# Replacements in a minibinder against D-alanyl-D-alanine dipeptidase

The target, D-alanyl-D-alanine dipeptidase from Enterobacteriaceae: MSDTTELVDLAVIFPDLEIELKYACADNITGKAIYQQARCLLHKDAITALAKSISIAQLSGLQLVIYDAYRPQQAQAMLWQACPDPQYVVDVTVGSNHSRGTAIDLTLRDKHGNILDMGAGFDEMHERSHAYHPSVPPAAQRNRLLLNAIMTGGGFVGISSEWWHFELP

The starting 67-residue minibinder: QPDYEYSDDEAIDLLEAFIRYAKVQPVVPGVDFASMSDEEIERYLLANPEKFPPRIQRVLRRIAEMQ

Backbone model:
Amino acid sequence: MSDTTELVDLAVIFPDLEIELKYACADNITGKAIYQQARCLLHKDAITALAKSISIAQLSGLQLVIYDAYRPQQAQAMLWQACPDPQYVVDVTVGSNHSRGTAIDLTLRDKHGNILDMGAGFDEMHERSHAYHPSVPPAAQRNRLLLNAIMTGGGFVGISSEWWHFELP
Amino acid sequence: QPDYEYSDDEAIDLLEAFIRYAKVQPVVPGVDFASMSDEEIERYLLANPEKFPPRIQRVLRRIAEMQ
Repeated sequence: MSDTTELVDLAVIFPDLEIELKYACADNITGKAIYQQARCLLHKDAITALAKSISIAQLSGLQLVIYDAYRPQQAQAMLWQACPDPQYVVDVTVGSNHSRGTAIDLTLRDKHGNILDMGAGFDEMHERSHAYHPSVPPAAQRNRLLLNAIMTGGGFVGISSEWWHFELP
Repeated sequence: QPDYEYSDDEAIDLLEAFIRYAKVQPVVPGVDFASMSDEEIERYLLANPEKFPPRIQRVLRRIAEMQ
């Protein structure tokens, strides 16, 4: 049984937020759905920050697209078994900010409905997924900078290894 | 997205989160929630559930039933 104390369903708070949970369908590194019930949950302490990031993105004609948020410990263990590489997947014994409900994986969609090109896919286990990798083409570099500015403007911080990942400080 | 039956604890957490949200976003035209206490906001929400999205209305109904 997952402990969801203090976690809230983002679809209830933000009914217009685009949520495309990658681990609720087969479009992820495991090739299969690993969530049984696909609820996008986040710690209630992150709500003000996320509301601000949504507003900042809207000023530029952009929408957030949420790929992951709260990840139960059991799902974290399944990811570790599928990719036992600590450079990319946190072992459950260390703990993940996703499993604490304080991390969010996302991208941006423009006003024409196009997902911005980030130079590497979500969950791509490759050095090009590092936030500032020099081989990423300039247009994708600018899109990553835009995502970072939007999310840090709300109060999140990114990490160096994954362009899509942001968390409460 | 399917509708879920919220537990009492989930409804309380959602209400708190929505109150925090209402203080930073203009959820009702002409109402300045940022100037109100959490208790004042809660009373407004419970008195005016029709002004909010359907899933928030469900949360408010659950909260009212606890009282």

The target site combines a hydrophobic patch (V8, V12, I13, F14), charged residues (E6, R39, K44, D45) and a helical surface around A51. The binder meets it mainly through helix 1. Every structure and binding effect here is computed by a predictive model, not measured.

## Y to Q at position 4, V to A at position 24

How do these loop and helix 1 replacements fare? Computed binding goes down. Binder Y4 rests on target R39 and binder V24 on target T48, whereas the mutant cannot be placed reliably. Either loss could matter, and the starting design remains the incumbent.

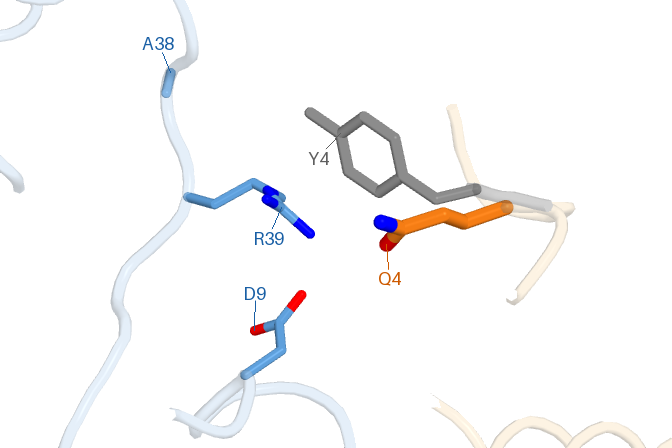
Y to Q at position 4, with the old side chain gray, the new orange, and target D9, A38 and R39 blue. The close-ups each come from a single predicted structure, whose polar contacts are dashed; a bond that most other predictions lack is treated as absent in the text.

## Y to A at position 21, P to S at position 53

What follows from removing both rings? The pair is predicted to be advantageous and is kept. In helix 1, Y21 touches target I13, F14 and A51, while A21 reaches only F14. Loop position 53 has no steady contact before or after. Binder V24 and Q25 gain packing around target A51 as Y4, Y6 and E10 lose contacts, suggesting that the binder resettles.

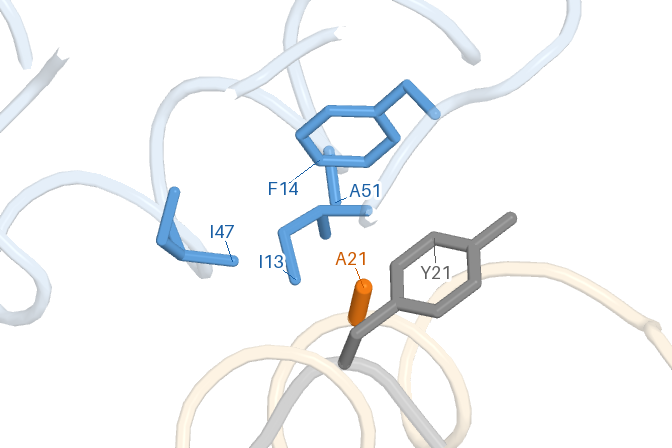
Y to A at position 21, beside target I13, F14 and A51.

## V to A at position 24, Q to M at position 25

How does the end of helix 1 respond? Computed binding drops sharply, so the incumbent stays. The old pair covers target F14, A51, K52 and I54, but the mutant has no dependable placement. Both mutants with A24 lose, hinting that valine's bulk matters.

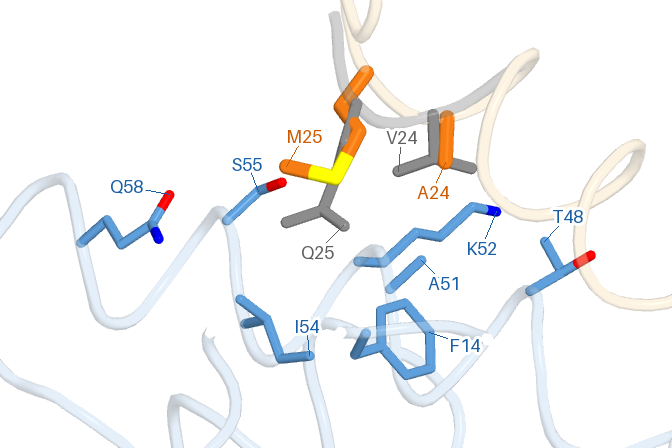
V to A at position 24 and Q to M at position 25, overlaid on the earlier pose near target A51 and K52.

## R to V at position 55

Does valine suit this helix 3 position? It is predicted to be very damaging and is dropped. Binder R55 lies against target V12, perhaps beyond valine's reach, and the mutant's docking is uncertain.

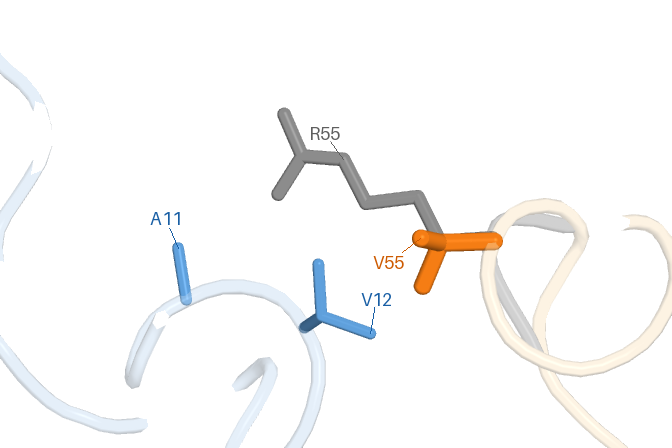
R to V at position 55, overlaid on the earlier pose near target A11 and V12.

## A to K at position 17, R to D at position 20

What do these charges do in helix 1? Computed binding falls steeply, and neither is kept. Binder A17 nestles against target V8, I13 and I47, while R20 hydrogen-bonds to the target's K44 backbone and salt-bridges D45. No reliable complex emerges: lysine may crowd the patch, or aspartate may repel D45.

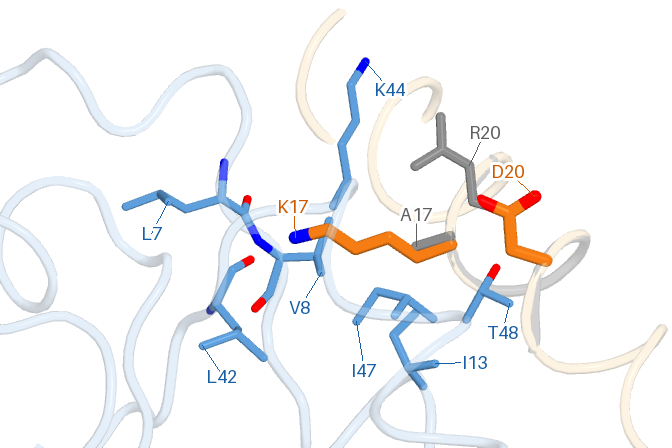
A to K at position 17 and R to D at position 20, overlaid on the earlier pose near target V8, I13 and K44.

## R to F at position 20

And an aromatic ring here? This is predicted to be severely damaging, leaving the incumbent in place. Phenylalanine cannot reproduce arginine's polar bonds to target K44 and D45, which may explain its unresolved docking.

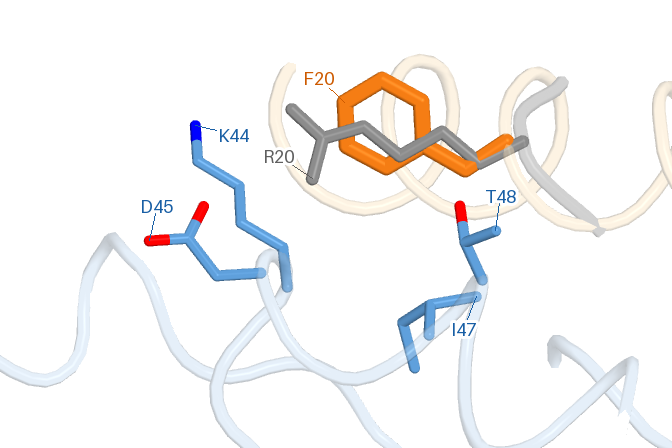
R to F at position 20, beside target K44 and D45.

## A to P at position 21

How does proline compare with alanine? Computed binding goes far down, so binder A21 stays against target F14. The mutant lacks a credible placement, possibly because proline distorts helix 1.

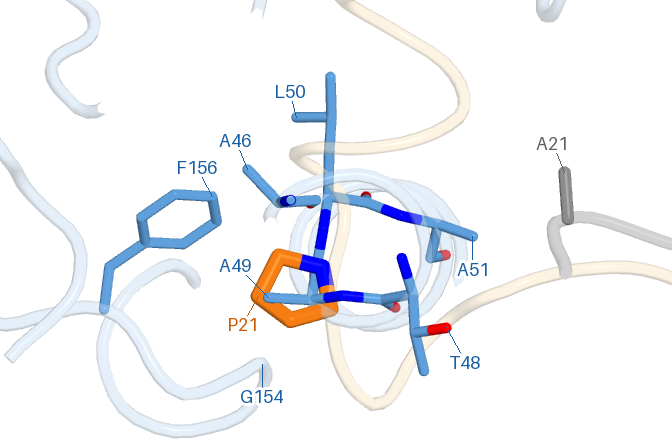
A to P at position 21, overlaid on the earlier pose near target T48 and A51.

## L to I at position 14

What difference does an isomer make? It is predicted to be highly damaging and is discarded. Binder L14 contacts target V8, V12 and I13, while the mutant's position is uncertain. Branching nearer the backbone may fit this helical site poorly.

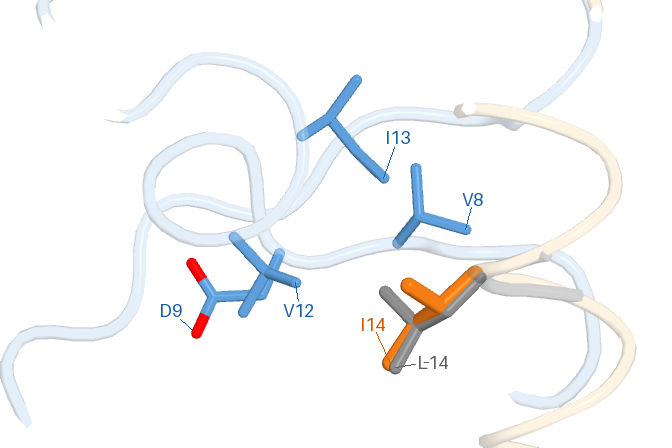
L to I at position 14, overlaid on the earlier pose near target V8, V12 and I13.

## D to V at position 13, L to A at position 14

What if these helix 1 neighbours change together? Computed binding goes up, making this the incumbent. Binder V13 trades aspartate's salt bridge with target K44 for packing across E6, V8 and K44. Binder A14 only grazes target V8 and I13, and R20 nears the like-charged target K44. The new packing may outweigh these costs, but neither replacement is isolated.

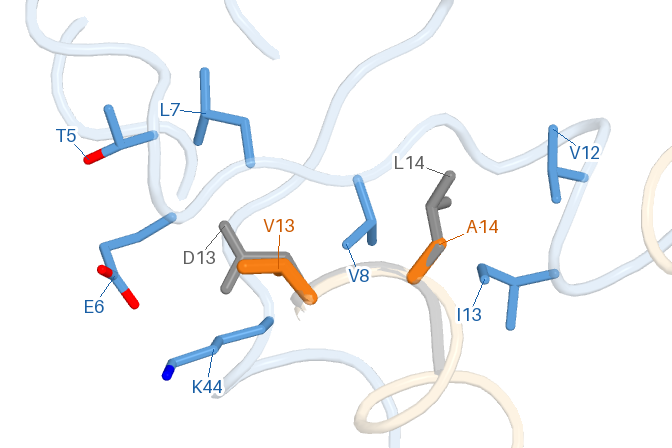
D to V at position 13 and L to A at position 14, beside target E6, V8, I13 and K44.

## A to I at position 14, A to F at position 21

How does helix 1 take larger hydrophobic residues? Computed binding declines greatly, and both alanines stay. Binder I14 merely brushes the patch, while F21 covers target I13, F14 and A51. Binder V13 gains target T5, but A17, R20 and V24 lose contacts with target I13, the K44 backbone and A51, respectively. Added bulk may displace the helix.

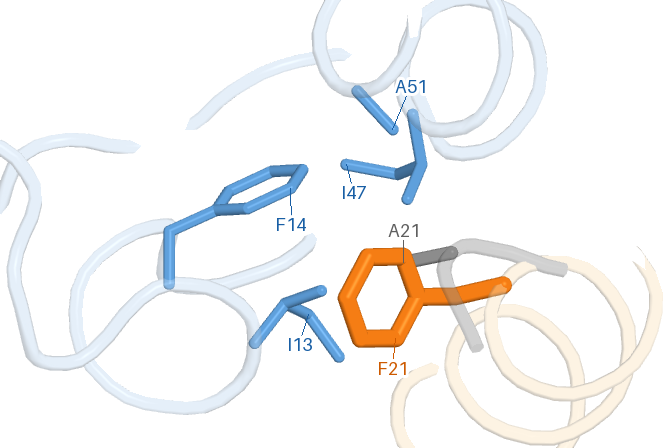
A to F at position 21, beside target I13, F14 and A51.

## E to F at position 16, R to M at position 55

What comes of removing charges from helices 1 and 3? The pair is predicted to be strongly damaging and is dropped. Binder E16 salt-bridges target K44, and R55 leans on target A11 and V12. Losing either could explain why the mutant docks unreliably.

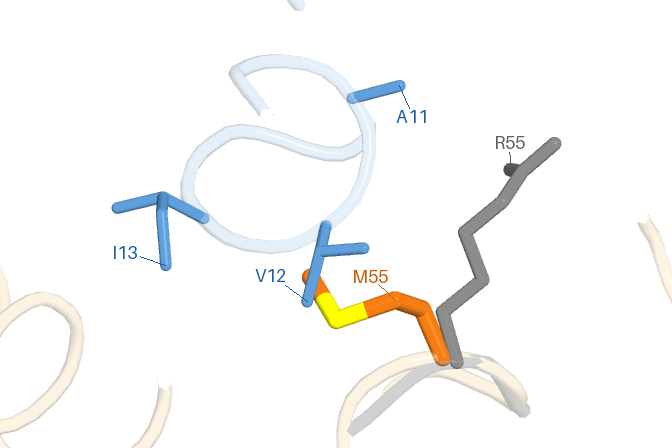
R to M at position 55, overlaid on the earlier pose near target A11 and V12.

## A to I at position 14, R to L at position 55

Do branched side chains suit these positions? Computed binding plunges, and the incumbent holds. Binder A14's light touch on the patch and R55's packing against target A11 and V12 give way to an uncertain complex. Either replacement could be responsible.

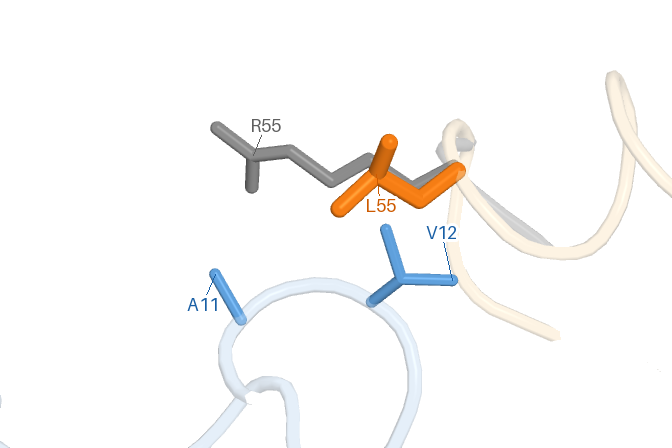
R to L at position 55, overlaid on the earlier pose near target A11 and V12.

## F to Y at position 18

Does a hydroxyl matter at this helix 1 position? It is predicted to be tolerated, with little change, and F18 stays. Both rings meet target I13, apparently doing the same job.

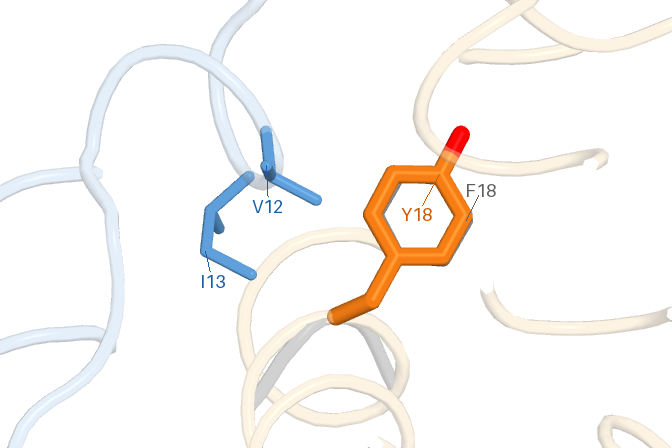
F to Y at position 18, beside target V12 and I13.

## S to R at position 53

What does a positive charge do in this loop? Computed binding is about level, so S53 remains. Both residues touch target P15, and arginine adds a salt bridge to target D16. The contacts do not explain the lack of gain.

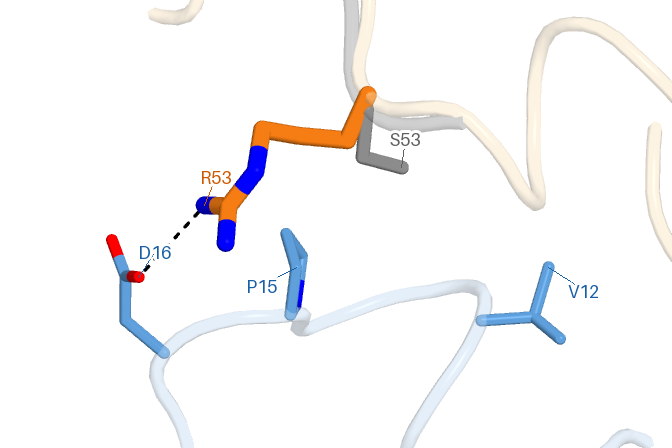
S to R at position 53, beside target P15 and D16.

## Q to L at position 25

How does leucine fare just past helix 1? It is predicted to be advantageous and joins the incumbent. Glutamine touches target A51 and hydrogen-bonds to S55, whereas leucine spreads over F14, A51, I54 and S55. Binder R20 also gains packing against target K44. A good nonpolar fit probably repays the lost hydrogen bond.

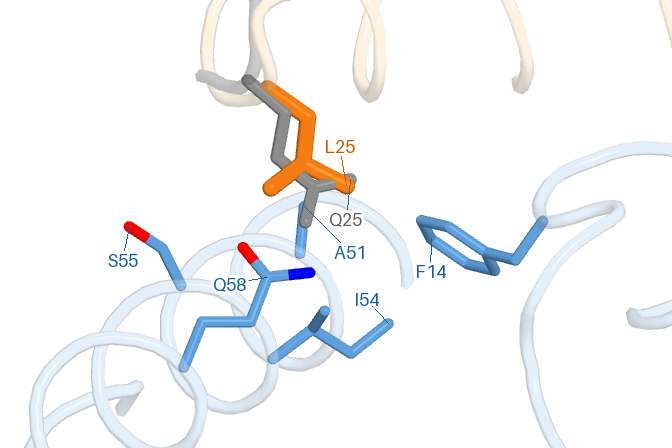
Q to L at position 25, beside target F14, A51, I54 and S55.

## V to W at position 13, I to M at position 56

What about these replacements in helices 1 and 3? Computed binding rises, and both carry forward. Binder V13 contacts target E6, V8 and K44, while W13 lies on target T5 and E6. Binder M56 loosens isoleucine's contact with target V12, and R20 loses its packing against target K44. The broad ring may suit the target loop, though credit cannot be assigned.

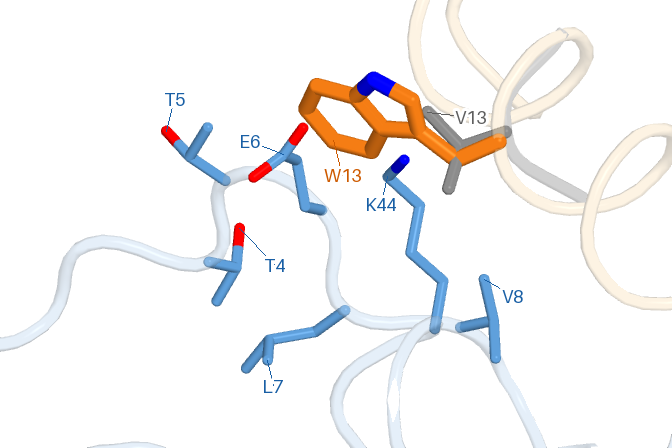
V to W at position 13, beside target T5, E6, V8 and K44.

## F to Q at position 18

How does an amide compare with the ring? It is predicted to be very damaging, so F18 is retained. The mutant finds no trustworthy placement, plausibly because target I13 needs the nonpolar cover that phenylalanine or tyrosine supplies.

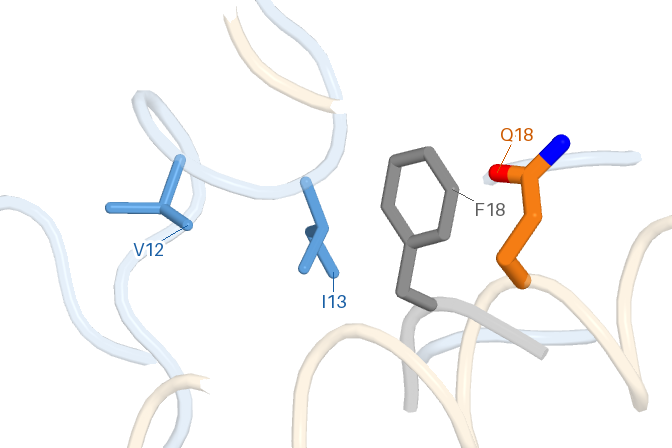
F to Q at position 18, beside target V12 and I13.

## What this target wants from a binder

The best design, with computed binding far above the start: QPDYEYSDDEAIWALEAFIRAAKVLPVVPGVDFASMSDEEIERYLLANPEKFSPRMQRVLRRIAEMQ

It carries the new residues W13, A14, A21, L25, S53 and M56.

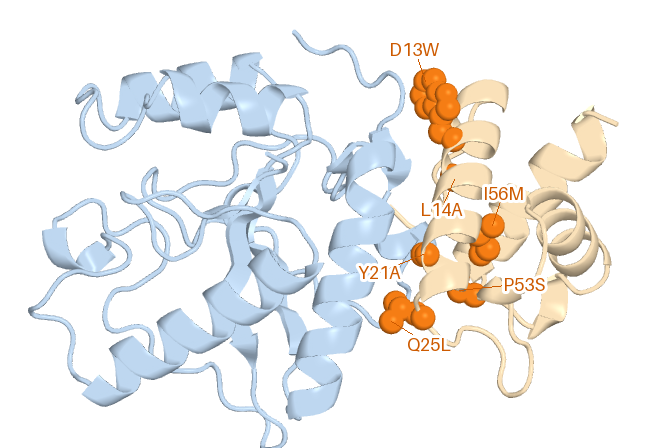
The final complex, with the target pale blue, the binder pale orange and changed side chains as orange spheres.

The predictions favor small binder residues at positions 14, 17 and 21 facing the hydrophobic patch, with an aromatic ring at 18. Nonpolar V24 and L25 suit the target helix around A51, and W13 suits the target loop at T5 and E6, although several of these preferences rest on paired replacements.

They also favor keeping binder R20 for the target's K44 backbone and D45, and binder R55 against target V12. Binder E16 pairs with target K44, and Y4 and E10 with target R39, but their separate contributions are untested. The replacements to avoid, by these predictions, are isoleucine at 14, glutamine at 18, proline and perhaps large rings at 21, and hydrophobic substitutes for R20 or R55.